Designing a minibinder for a cyclin-dependent kinase regulatory subunit

The target, the cyclin-dependent kinases regulatory subunit of Rhizopus microsporus, has the sequence: MERVQKQKDVLDYEDKITYSSRYFDDIYEYRHVILPLEIARWLPHHGLMTEEECRALGVSQSVGWQHYMVHAPEPHILLFRRERDFLKKYPELAEKMKEEQEAKKREKEEELIKPRERDESMTTLSESSNAKPDAFVPEKP

The starting binder, 64 residues long, has the sequence: LPSSYEGYSPEEKAEAKRAHVALLRYFKERGEEPSPAMARFLKRQLAEIEGDPDAYERVLREIR

Modelled complex:
């Protein structure tokens, strides 16, 4: 399953992600992040990512950074910006966003380790292809 | 990916230009050059924003 391989690559290579210092104009602060190839292969073909999607690739940074531009020849260079002095200007919003981020992370970790049922958790690891129908998970909207 | 700024307001174009200039200043302050691919990208983007094929070279002179 590609999702499992993606998670493995992120875990194996997230320490190889490099982070620039910040740079500024009058309105925004900027930074960029350089992904190793092993993570970059999981970038979407269609462009910009949400904050959550960037974190799913192993990007570790404070809240509020927006992936604002794709440099198509080098898509592994992620270009971020947020309002200048964002954390100082909006400390309460930043704390709320951090709490939301942590709650989503905790929920995602519970899905990975939480047995759906006792028998299923024991036996489902061996059959990775489409042996498990999609309809198996339809009622969780 | 926007490849054209024809539909952009003057404010949107100014915002895009500031982002590109900020990135160029980052490289200049570190004594680094952007990759050839990044340089071509920034040159194309600034030329479209400003309507001037020499905009990139002008910006490079101005930020130093």
């Amino acid at each position: 399953m590609e999702r499992v391989q993606k998670q493995k690559d992120v875990l194996d290579y997230e320490d190889k992600i490099t982070y620039s210092s910040r740079y500024f104009d009058d309105i925004y602060e900027y930074r960029h992040v350089i992904l190793p190839l092993e993570i970059a292969r999981w970038l979407p073909h269609h462009g910009l990512m949400t904050e959550e999607e960037c974190r799913a690739l192993g990007v570790s940074q404070s809240v509020g950074w927006q992936h604002y531009m794709v440099h198509a020849p080098e898509p592994h260079i992620l270009l971020f910006r947020r309002e200048r002095d964002f954390l100082k200007k909006y400390p309460e919003l930043a704390e709320k966003m951090k709490e939301e981020q942590e709650a989503k992370k905790r929920e995602k970790e519970e899905e990975l380790i939480k047995p759906r049922e006792r028998d299923e958790s024991m036996t489902t690891l061996s059959e990775s292809s489409n042996a498990k129908p999609d309809a198996f998970v339809p009622e969780k909207p | 990916l926007p490849s054209s700024y024809e539909g952009y307001s003057p404010e949107e174009k100014a915002e895009a230009k500031r982002a590109h200039v900020a990135l160029l200043r980052y490289f200049k302050e570190r004594g680094e050059e952007p990759s050839p691919a990044m340089a071509r990208f920034l040159k194309r983007q600034l030329a479209e924003i400003e309507g001037d094929p020499d905009a990139y070279e002008r910006v490079l002179r101005e930020i130093r």

The site is a set of target strands carrying Tyr28, Tyr30, His32, Ile34, Ile77, Leu79 and Arg81. Beside them lie loops that include Ser21 to Ile27 and Tyr68 to His76. The binder's first helix rests against the target's tyrosines, while its second lies by the target's His71 and Glu74.

All structures and outcomes here are computed, not measured. Each variant is made from, and compared with, the best design so far, called the template.

For A19V with A22L, the predicted result is a large loss of binding. Both alanines lie in the first helix against the target's Tyr30, and Ala19 also meets its Tyr68. The variant cannot be placed reliably on the target, suggesting that at least one position lacks room for a branched side chain.

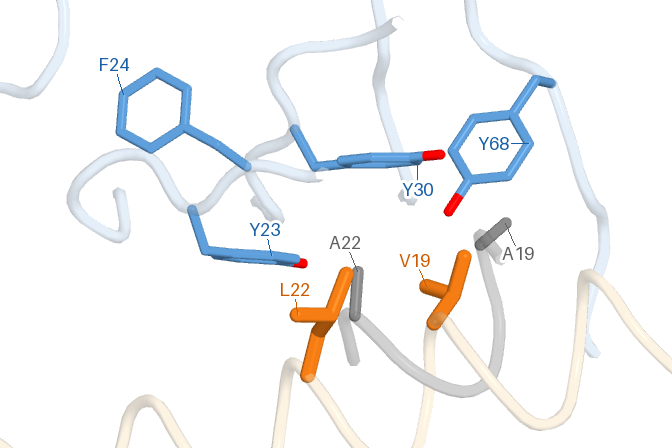
A19V and A22L near target Tyr30 and Tyr68, with old side chains gray, new ones orange and target residues blue. Here and below, any dashes link polar atoms that lie close in one sampled model; a bond that most other predictions lack is treated as absent in the text.

Calculations indicate that A22E with M38F strongly disfavors the complex. A charged side chain replaces the methyl facing the target's Tyr30, and a rigid ring replaces the flexible second-helix methionine beside its His71. No dependable binding arrangement emerges, and either change could be responsible.

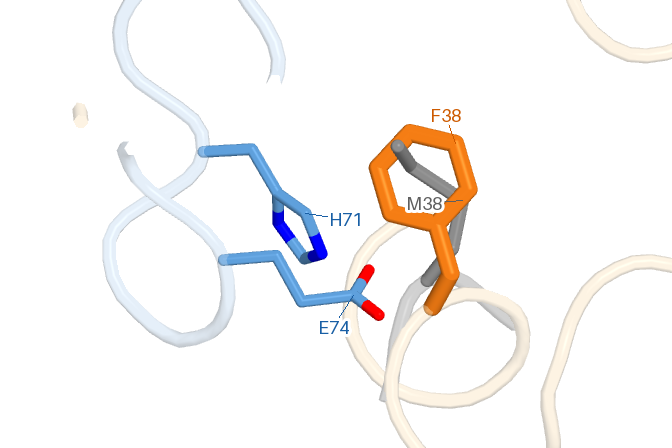
M38F, laid onto the template's pose, with target His71 and Glu74.

The predicted affinity conferred by Y26N with S35Y trails the template's by a wide margin. The binder's Tyr26, in the first helix, contacts target Ser20, Tyr23 and His32, while its loop residue Ser35 hydrogen-bonds to target Glu74. Asparagine offers much less surface, and tyrosine cannot put its hydroxyl where serine did. The variant's position on the target is uncertain.

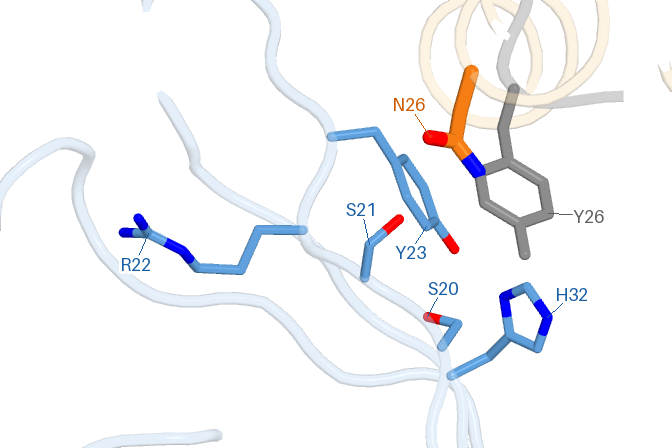
Y26N with target Ser20, Tyr23 and His32.

Relative to the template, A37D with D52R makes a poorer predicted binder. Ala37, in the second helix, lies against the target's Glu74, which aspartate only grazes, perhaps because like charges repel. Loop position 52 has no lasting target contact in either form. The binder shifts, gaining contacts with target Ser21 and His32 but losing others, including the hydrogen bond from its Ser35 to Glu74.

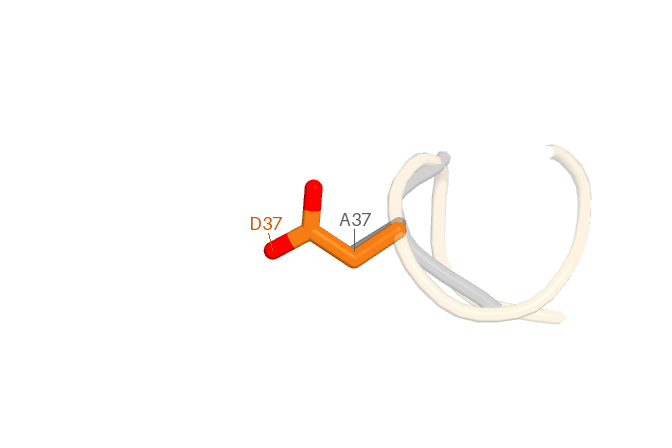
A37D, with the old binder laid onto the new pose and no target residue near enough to draw.

Introduced together, M38I and F41M improve the predicted affinity. In the second helix, Met38 touched target His71, and Phe41 touched Met69 and His71. Now Ile38 meets the target's His32, Ile34 and Ile77, while Met41 reaches Ile77 and Leu79 and keeps His71. The pair probably helps by covering this hydrophobic patch. As the binder resettles, its Tyr26 gains a hydrogen bond to target Ser21, and its Glu15 leaves target Tyr28. This variant becomes the template.

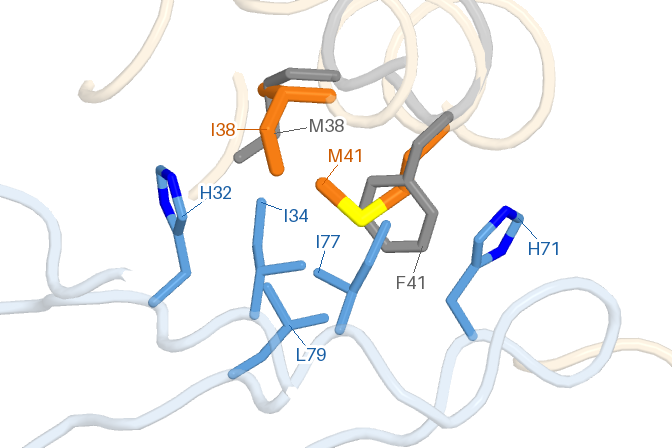
M38I and F41M, with the old binder laid onto the new pose, beside target His32, Ile34, His71, Ile77 and Leu79.

The L23F and Y26K variant is predicted to bind far more weakly and is dropped. The binder's Leu23, in the first helix, fits against target Tyr23 and His32, and its Tyr26 against target Ser21 and Tyr23. Phenylalanine may crowd the first spot, and lysine supplies neither ring nor hydroxyl at the second. The modelling finds no trustworthy complex.

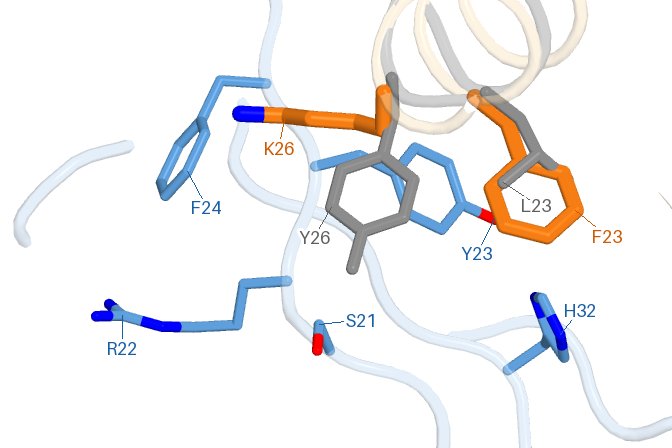
L23F and Y26K, laid onto the template's pose, with target Ser21, Tyr23 and His32.

For M41S, the prediction is a large loss. Serine is polar and too short to span the target's His71, Ile77 and Leu79 as methionine does, and the binder no longer docks convincingly. Because this mutation stands alone, it shows that the predicted interface depends heavily on position 41.

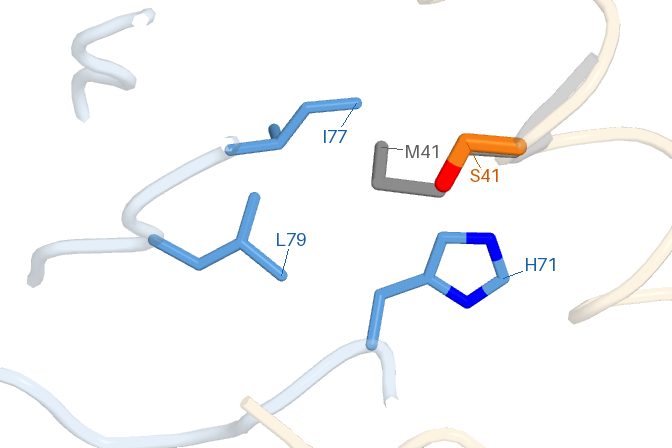
M41S, laid onto the template's pose, with target His71, Ile77 and Leu79.

By calculation, A22V with L23I strongly disfavors complex formation. These neighbors in the first helix face the target's Tyr30 and its Tyr23 and His32, respectively. Both replacements branch at the beta carbon, which adds bulk near the backbone and suits a helix less well. That may explain why no reliable complex appears, even though both remain hydrophobic.

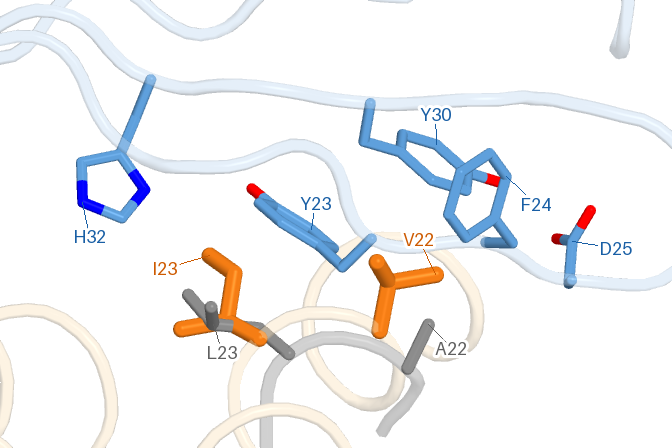
A22V and L23I, laid onto the template's pose, with target Tyr23, Tyr30 and His32.

With Y8W and R18V, the expected affinity falls far short of the template's. In a binder loop, Tyr8 only brushes target Met69 and Val70, whereas tryptophan lies firmly against Met69. In the first helix, Val18 still touches target Asp25 but cannot form arginine's salt bridge with it. The lost charge pair is a plausible cause, though the mutations are not tested separately.

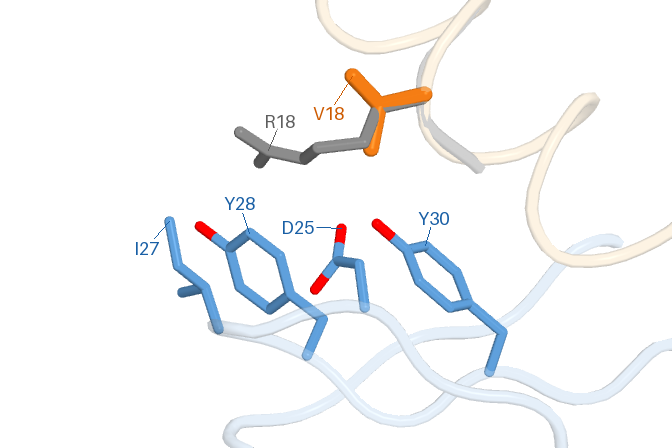
R18V with target Asp25, Ile27, Tyr28 and Tyr30.

Compared with the template, A37I yields a better predicted binder. Alanine scarcely reaches the target's Glu74 and Ile77, but isoleucine engages both, along with Ile34 and His76. A larger nonpolar group apparently fills unused space next to the binder's Ile38, without the charge that aspartate brought to this position. The variant becomes the template.

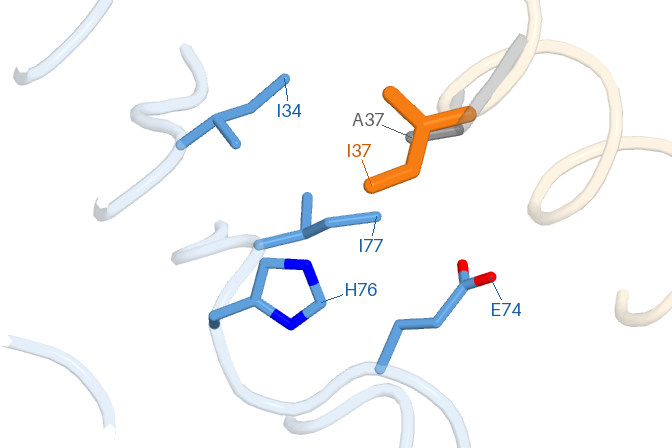
A37I with target Ile34, Glu74, His76 and Ile77.

When A19G and Q45E are introduced, the computed affinity improves. Glycine gives up alanine's close contact with target Tyr30 and Tyr68. In the second helix, Glu45 hydrogen-bonds to and rests against target His71, as glutamine did. Meanwhile the binder's Arg18 gains a salt bridge to target Asp26 and a contact with Ile27. Removing the methyl may let the first helix settle differently, or the carboxylate may suit histidine better, but the contacts do not decide between these. Both mutations pass into the template.

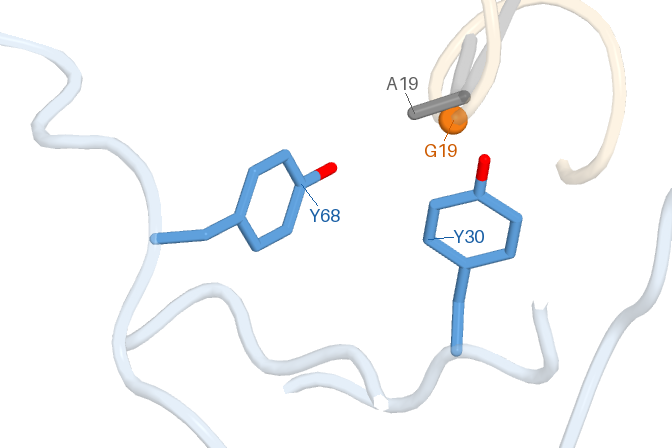
A19G with target Tyr30 and Tyr68.

The G19V and M41A variant is expected to bind much worse and is set aside. Valine adds bulk beside the target's Tyr30 and Tyr68, while alanine removes the reach to its His71, Ile77 and Leu79. No credible docking results. Given the serine result, shortening position 41 could be enough to explain this.

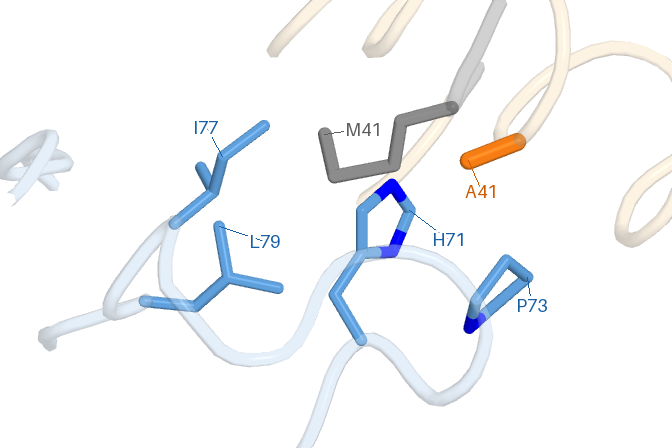
M41A with target His71, Pro73, Ile77 and Leu79.

For Y26L with M41H, the predicted outcome is a large loss. The binder's Leu26 keeps target Tyr23 but loses Ser21, including the hydrogen bond. Its His41 keeps target His71 and Ile77 but misses Leu79. The binder also moves, drawing Ile37 away from target Ile34, Glu74 and His76. Retaining some bulk at each position does not appear to be enough.

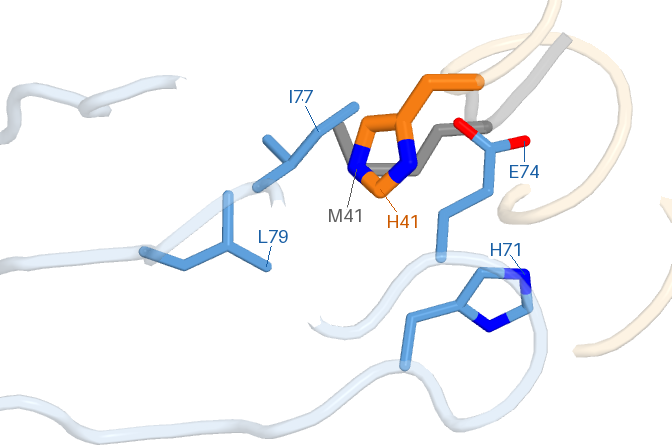
M41H with target His71, Glu74, Ile77 and Leu79.

Calculations indicate that R44N is about neutral toward complex formation. Arg44, in the second helix, lies along target His71 and Pro73, whereas asparagine only skims His71. The binder's Ile37 also loses touch with target Ile34. These contacts seem to contribute little, and the template keeps its arginine.

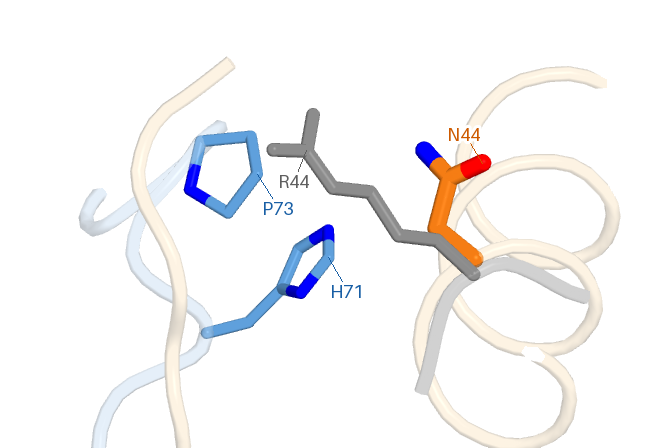
R44N with target His71 and Pro73.

The modelled affinity conferred by E15D with L23E is far below the template's. In the first helix, the shorter Asp15 loses glutamate's salt bridge to target Arg81. Glu23 hydrogen-bonds to target His32 but gives up leucine's nonpolar fit against Tyr23 and His32. The binder shifts, separating its Tyr26 from target Ser21 and its Ala22 from target Phe24. The new polar bonds, including one from binder Ser35 to target Glu74, apparently do not compensate.

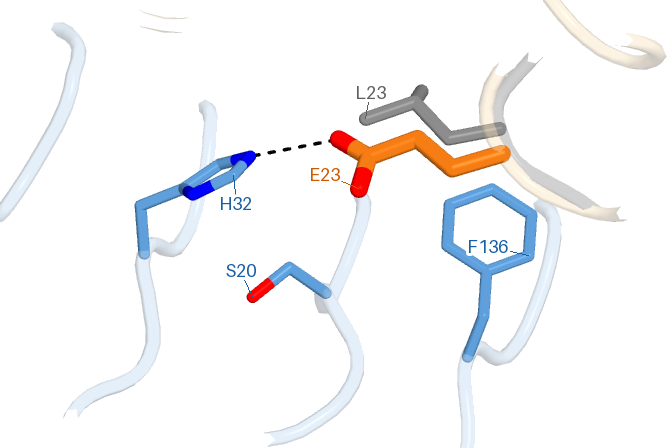
L23E, with the old binder laid onto the new pose, beside target Ser20, His32 and Phe136.

Relative to the template, A22L with R30M makes a much poorer predicted binder, with no well-defined placement. The binder's Ala22 nestles against target Phe24 and Tyr30, while its Arg30, also in the first helix, has no persistent target contact. Crowding by leucine is therefore the likelier cause, though an effect of methionine on the binder itself is possible.

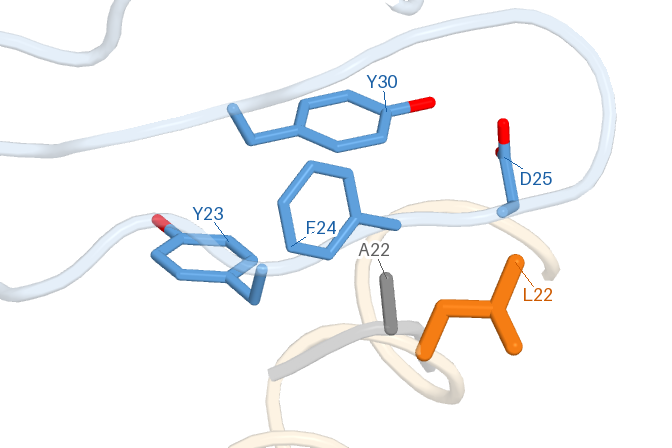
A22L, laid onto the template's pose, with target Tyr23, Phe24, Asp25 and Tyr30.

Introduced together, A22L and I38V severely compromise the predicted affinity. Leucine again enlarges the side chain facing target Phe24 and Tyr30, and valine trims the one facing His32, Ile34 and Ile77. The complex cannot be modelled with confidence. Every variant that enlarges position 22 fares badly, which points to a tight space, although each carries a second mutation.

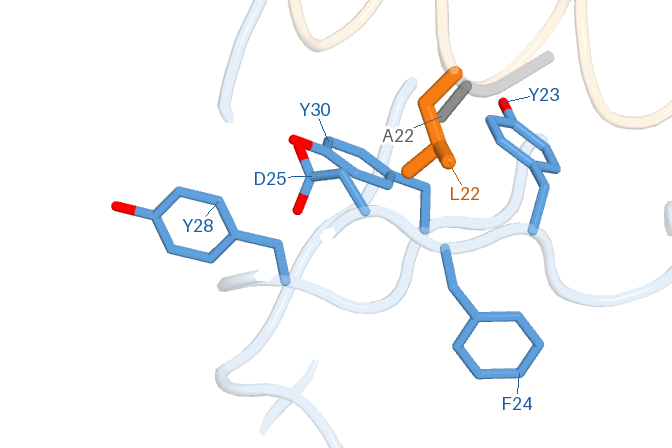
A22L, laid onto the template's pose, with target Phe24, Tyr28 and Tyr30.

The best design carries A19G, A37I, M38I, F41M and Q45E. It is predicted to bind far better than the starting design, and its interface is modelled with confidence.

Its sequence is: LPSSYEGYSPEEKAEAKRGHVALLRYFKERGEEPSPIIARMLKRELAEIEGDPDAYERVLREIR

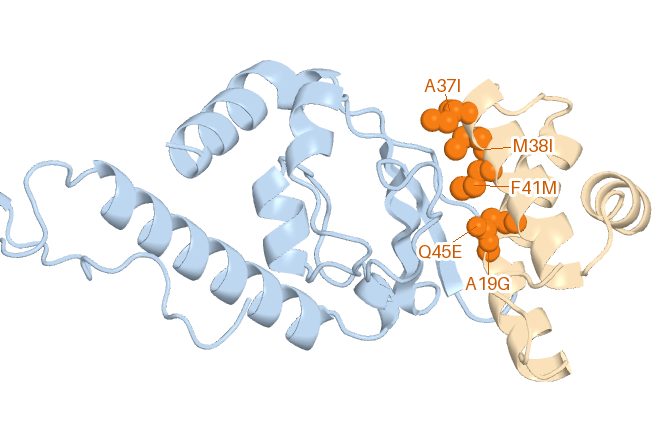
The final complex, with the target pale blue, the binder pale orange and side chains that differ from the start shown as orange spheres.

For this target, the predictions favor a second helix that covers Ile34, Ile77 and Leu79 with aliphatic side chains: isoleucine at binder positions 37 and 38, and methionine at 41. The evidence is most direct at 37 and 41, where single mutations have clear effects. Around this core, the binder's Arg40 pairs with target Glu74 and its Glu45 hydrogen-bonds to target His71, while position 44 tolerates asparagine.

In the first helix, the predictions favor very small residues facing the target's aromatic rings, glycine at 19 and alanine at 22. They also favor leucine at 23 against target Tyr23 and His32, and tyrosine at 26, whose hydrogen bond reaches target Ser21. Long charged side chains complete the interface, with binder Glu15 meeting target Arg81 and binder Arg18 meeting target Asp25 and Asp26. These preferences rest on paired mutations and are less certain.

The changes the predictions disfavor are added bulk at binder positions 19 and 22, a short or polar residue at 41, an acid at 23 or 37, and loss of the tyrosine at 26 or of the salt bridges from 15 and 18.